# Review of a minibinder against an actinomycete phosphopantetheine-binding protein

Target, a phosphopantetheine-binding protein from Actinomycetes: MENTLRENVAAIIGATPEEIPGDANLVYLGVGSLEMMRLVTKMRRQGITLDFSALAADPTLDAWEGHLREAVQ

Starting binder: SKLSEKEQRIIFLLKGYRNLAKAYLNGEPGGDDEPITPEEAVELAVIINKEMAKLDPSFSELVEKVKKSEPGSKEFKELIKEIGELADEILQ

All complexes were modeled, and every binding outcome is a prediction drawn from them rather than a measurement.

## 1. p.Ile47Thr

Binder Ile47, in helix 2, rested against target Met37. Predicted affinity fell below that of the starting design, the current lead. Threonine still reached Met37, but its smaller, more polar side chain probably suited methionine less well.

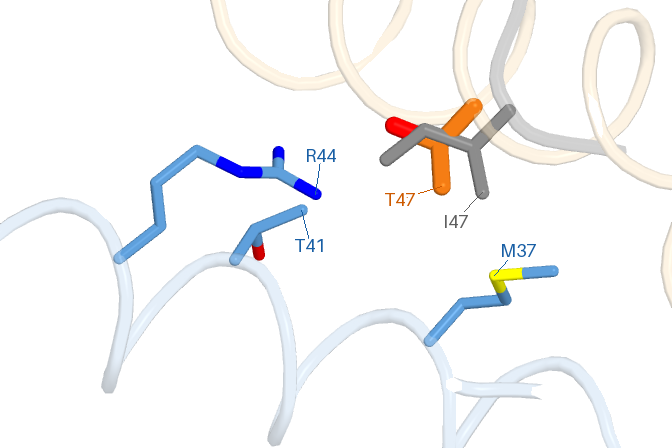
p.Ile47Thr near target Met37, Thr41 and Arg44, with the old side chain gray, the new one orange and target residues blue. Here and below, any dashes link polar atoms that lie close in one sampled model; some don't hold up in repeat predictions, and the text doesn't count them.

## 2. p.Phe12Ile

In binder helix 1, Phe12 contacted target Val27, Gly32, Ser33, Met36 and Phe52, with a backbone hydrogen bond to Ser33. The mutant was predicted to bind far worse. It could not be placed reliably, suggesting that branched isoleucine could not cover the ring's broad footprint.

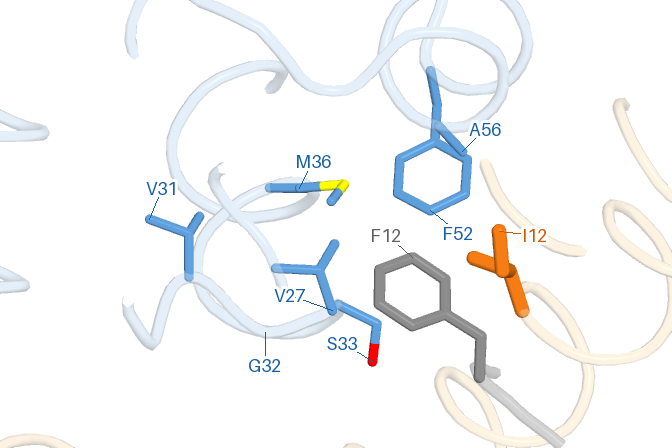
p.Phe12Ile among target Val27, Ser33, Met36 and Phe52.

## 3. p.Glu40Tyr

Glu40, in binder helix 2, formed a salt bridge with target Arg38. Computed binding went down sharply, and no dependable complex emerged. A bulky, neutral ring was presumably a poor replacement for the carboxylate.

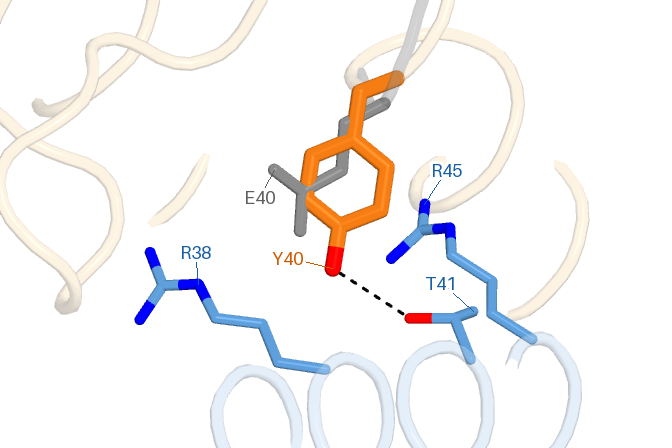
p.Glu40Tyr near target Arg38, Thr41 and Arg45.

## 4. p.Arg9Ile

Binder Arg9, in helix 1, only grazed target Ser53, Ala56 and Ala57. Predicted affinity was essentially unchanged, so the current lead stayed. Isoleucine made no lasting target contact, consistent with a peripheral position.

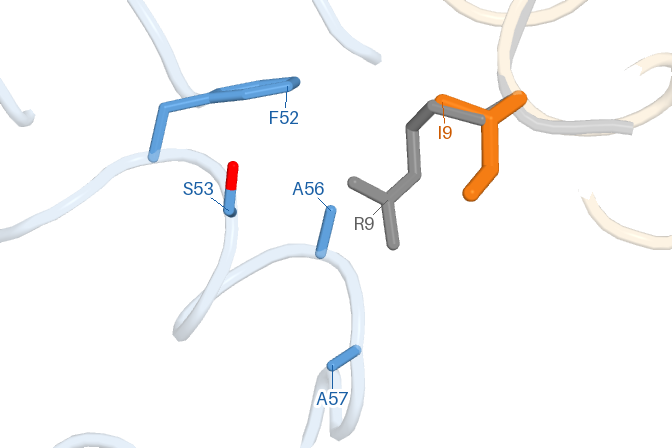
p.Arg9Ile near target Ser53, Ala56 and Ala57.

## 5. p.Ile47Phe + p.Glu51Lys

Binder Ile47 touched target Met37. One turn along, Glu51 lay against target Phe52 and hydrogen-bonded to Ser53, close to the like-charged Asp51. The pair brought a large predicted loss and an uncertain binding mode. Crowding by the ring or loss of the hydrogen bond could have been responsible.

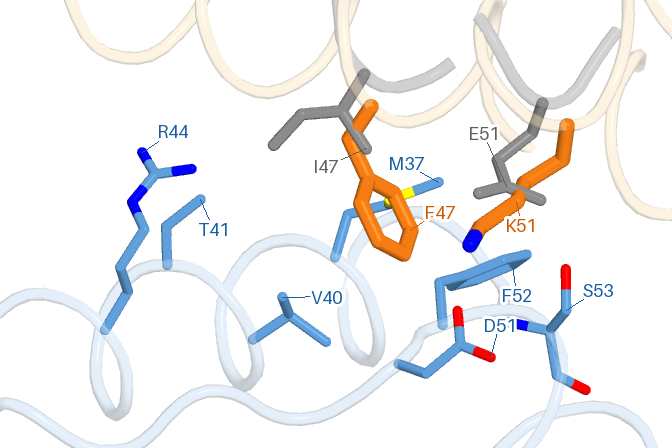
p.Ile47Phe + p.Glu51Lys laid onto the earlier design's pose, near target Met37, Asp51, Phe52 and Ser53.

## 6. p.Glu51Met

Binder Glu51, the partner of target Phe52 and Ser53, was replaced alone. This mutant scored far below the current lead and had no trustworthy pose. The hydrogen bond to Ser53 may have mattered more than any repulsion from target Asp51.

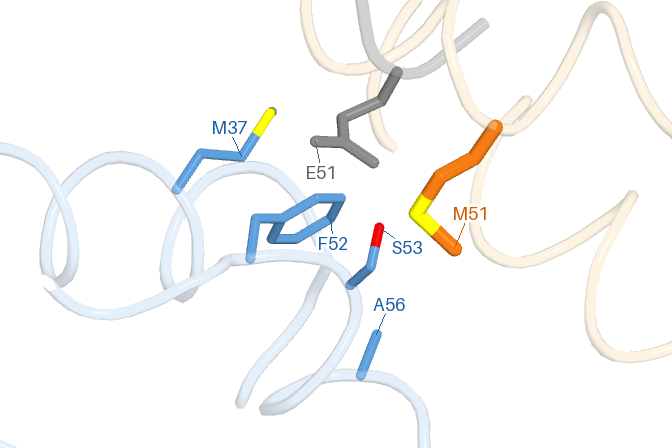
p.Glu51Met near target Met37, Phe52 and Ser53.

## 7. p.Ile36Leu + p.Glu51Gln

Binder loop residue Ile36 leaned on target Arg38, while Glu51 engaged target Phe52 and Ser53. Predicted affinity fell steeply, leaving the placement unresolved. Glutamine can still hydrogen-bond, so the charge itself may have mattered, although the loop substitution could also have been responsible.

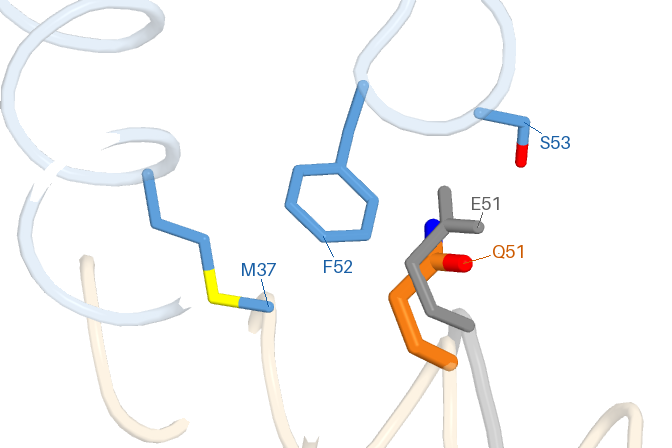
p.Glu51Gln near target Met37, Phe52 and Ser53.

## 8. p.Asn19Gly + p.Glu43His

Asn19, in binder helix 1, touched target Leu34. Glu43, in helix 2, contacted target Thr41 and formed salt bridges with Arg44 and Arg45. A large predicted loss followed, with no credible pose. Glycine may have loosened the helix, and histidine lacked the charge to pair with arginine.

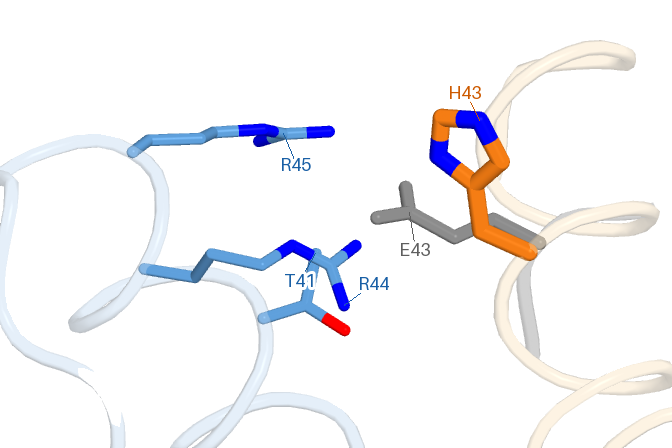
p.Glu43His near target Thr41, Arg44 and Arg45.

## 9. p.Gly30Glu

Gly30, in the binder loop, brushed target Leu34, Glu35 and Arg38. The mutant scored about level with the current lead and was not kept. Glutamate found no stable partner, and binder Asp32 lost its salt bridge to target Arg38, suggesting that this bridge was dispensable here.

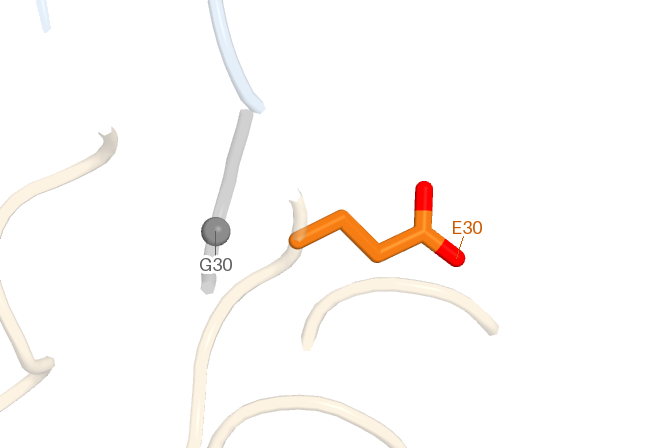
p.Gly30Glu, with the old binder laid onto the new pose and no target residue close enough to draw.

## 10. p.Ile48Phe

Ile48, in binder helix 2, contacted only target Met37. The substitution gave a large predicted gain and was carried forward in a new current lead. Phenylalanine kept Met37 and also reached target Ser33 and Leu34, probably filling space that isoleucine had left open on this largely nonpolar patch.

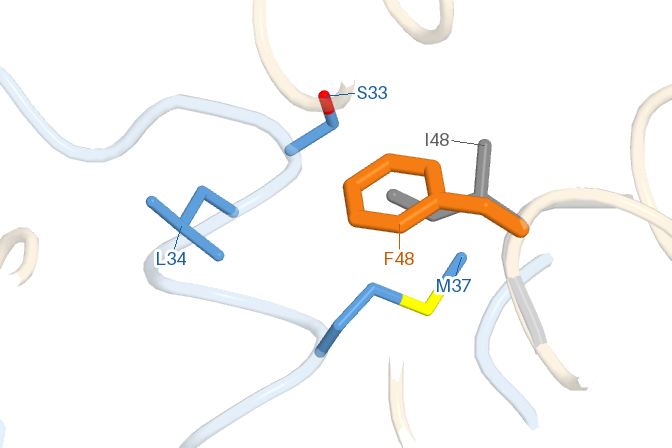
p.Ile48Phe against target Ser33, Leu34 and Met37.

## 11. p.Arg9Glu + p.Leu13Phe

In the current lead, binder Arg9 rested on target Ala56, and Leu13, also in helix 1, on target Phe52. Computed binding dropped far. Glu9 held no consistent contact. Phe13 touched target Met37 and Phe52, but binder Phe12 lost Phe52, hinting at competition between the neighboring rings.

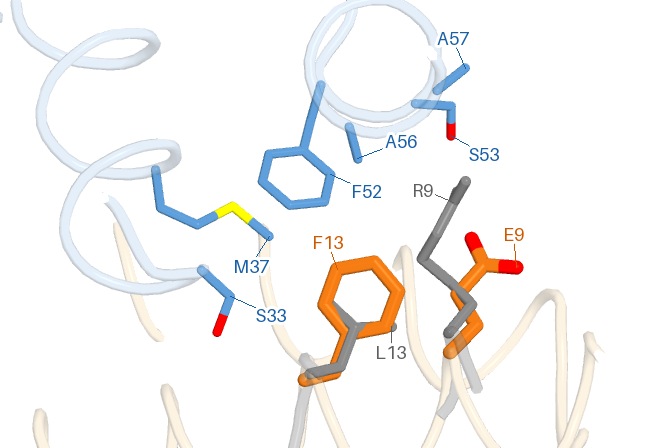
p.Arg9Glu + p.Leu13Phe near target Met37, Phe52 and Ala56.

## 12. p.Leu13Glu + p.Glu43Gln

Binder Leu13 met target Phe52, and Glu43 engaged target Thr41, Arg44 and Arg45. The mutant was predicted to bind much worse and could not be positioned with confidence. Placing a charge against an aromatic ring and neutralizing the arginines' partner were both plausible causes.

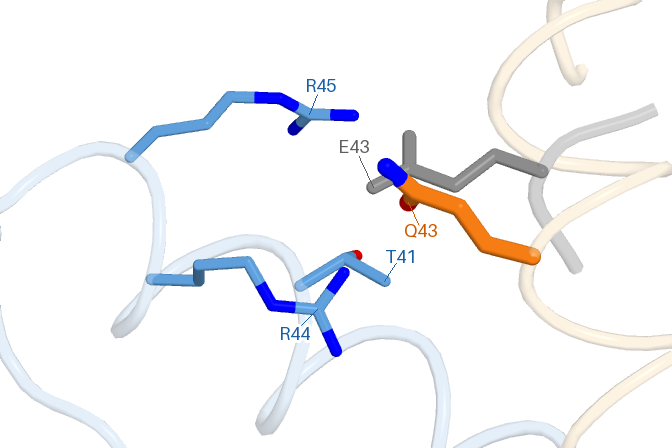
p.Glu43Gln laid onto the earlier design's pose, near target Thr41, Arg44 and Arg45.

## 13. p.Phe12Tyr + p.Glu40Pro

Binder Phe12 sat among target Val27, Gly32, Ser33, Met36 and Phe52, while Glu40 paired with target Arg38. Predicted affinity fell heavily, and the modeled complex was unreliable. The added hydroxyl may have fitted poorly, while proline removed a charge and could have distorted helix 2.

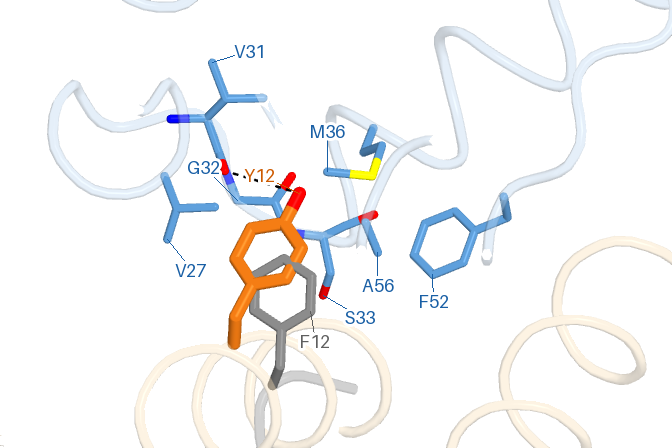
p.Phe12Tyr among target Val27, Ser33, Met36 and Phe52.

## 14. p.Leu13Phe

Binder Leu13, which contacted target Phe52, was now changed alone. The result was a large predicted loss. Phe13 reached target Ser33, Met37 and Phe52, but binder Phe12 again lost Phe52, and the bridge from binder Asp32 to target Arg38 disappeared. Unlike at position 48, extra bulk seemed to displace a valuable contact.

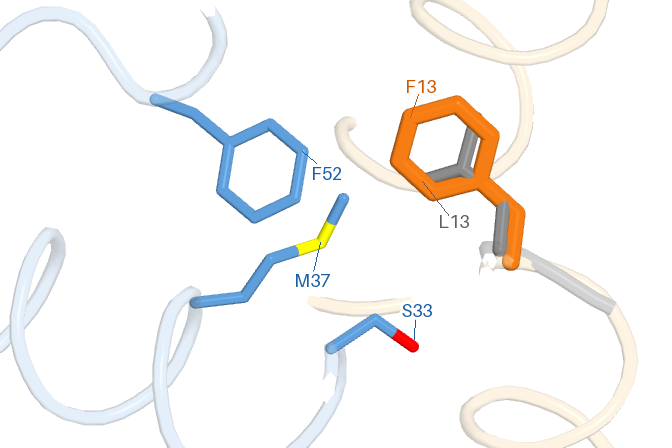
p.Leu13Phe against target Ser33, Met37 and Phe52.

## 15. p.Asp32Lys + p.Glu51Arg

Binder loop residue Asp32 paired with target Arg38. Glu51 touched target Met37 and Phe52 and hydrogen-bonded to Ser53, near Asp51. The mutant scored far below the current lead, without a convincing pose. Lysine may have repelled Arg38, and arginine offered no evident rescue through pairing with target Asp51.

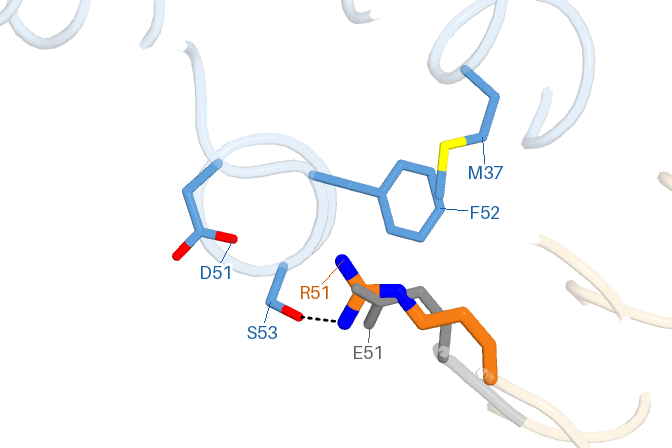
p.Glu51Arg near target Met37, Asp51, Phe52 and Ser53.

## 16. p.Arg9Asn + p.Glu43Ser

Binder Arg9 touched target Ala56, and Glu43 contacted target Thr41, Arg44 and Arg45. Computed binding went down substantially. Neither new residue maintained a target contact. Because position 9 had tolerated isoleucine in the starting design, the missing salt bridges were the likelier cause, though this was not isolated.

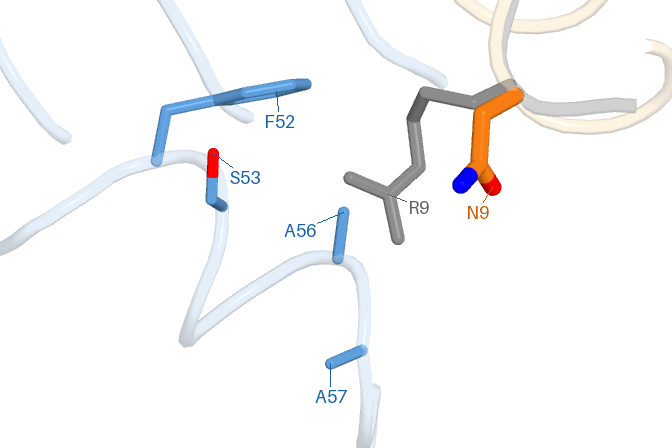
p.Arg9Asn near target Ser53, Ala56 and Ala57.

## 17. p.Leu20His + p.Phe48Thr

Leu20, in binder helix 1, skimmed target Leu34, while Phe48 covered target Ser33, Leu34 and Met37. Predicted affinity fell a long way, and no reliable arrangement was found. Threonine probably left that patch uncovered, although histidine may also have disturbed the binder's packing.

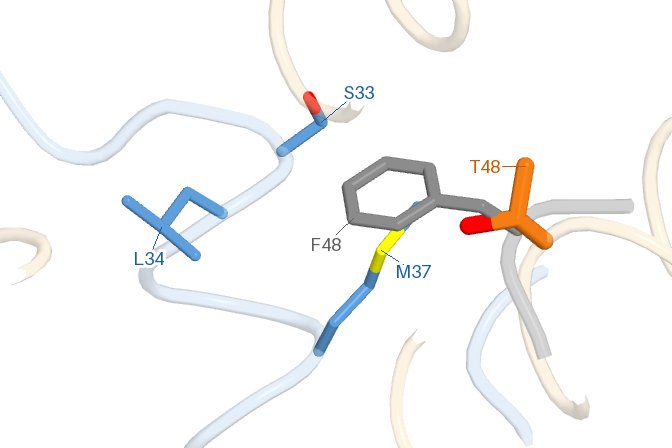
p.Phe48Thr near target Ser33, Leu34 and Met37.

## 18. p.Gly31Pro + p.Ile47Leu

Binder loop residue Gly31 lightly touched target Ile12, Leu34, Glu35 and Arg38, and Ile47 lay against target Met37. The mutant was predicted to bind better and became the current lead. Pro31 settled against target Leu34 and Glu35 and made a backbone hydrogen bond to Arg38. Leu47 kept Met37, while binder Ile36 lost contact with target Arg38. Proline may have stiffened the loop, or leucine may have fitted better; their contributions were not separated.

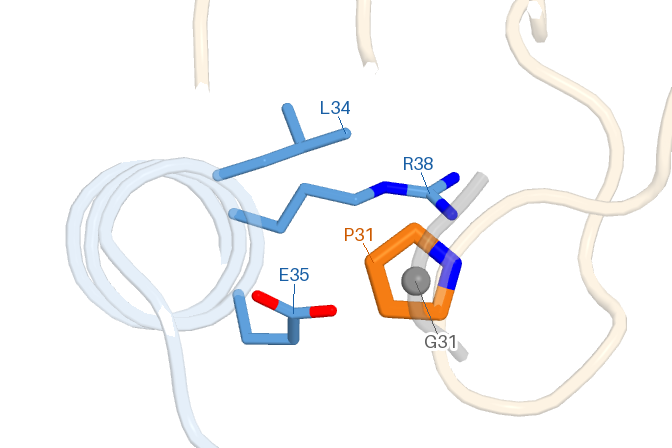
p.Gly31Pro beside target Leu34, Glu35 and Arg38.

## The final design

The best design carried p.Gly31Pro + p.Ile47Leu + p.Ile48Phe. It was predicted to bind far better than the start, with a confidently modeled interface.

Final binder: SKLSEKEQRIIFLLKGYRNLAKAYLNGEPGPDDEPITPEEAVELAVLFNKEMAKLDPSFSELVEKVKKSEPGSKEFKELIKEIGELADEILQ

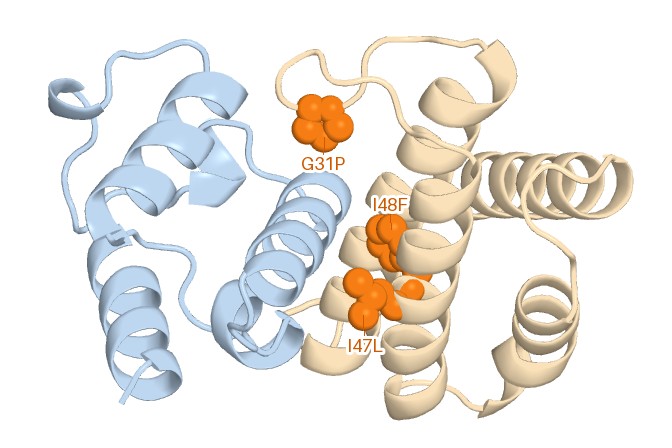
The final complex, with the target pale blue, the binder pale orange and side chains differing from the start as orange spheres.

## What the predictions favored

The predictions favored well-fitted hydrophobic side chains over target Leu34, Met36, Met37 and Phe52. On the binder, that meant phenylalanine at 12 and 48, leucine at 13, and leucine or isoleucine at 47. Phe48 was the only gain traced to a single substitution. Isoleucine at 12, phenylalanine at 13 and threonine at 47 each lowered predicted affinity.

Around this patch, the models favored acidic binder residues: Glu40 facing target Arg38, Glu43 facing target Arg44 and Arg45 (only the Arg45 bridge remained at the end), and Glu51 at target Ser53, despite the nearby Asp51. Every mutant that replaced one of these had a large predicted loss, so replacing them looked best avoided, although Glu43 was never changed alone.

The binder loop held target Arg38 through Asp32 and the backbones of Pro31, Glu34 and Pro35, with proline at 31 favored in combination with Leu47. Binder positions 9 and 30 each tolerated a substitution but offered no predicted gain.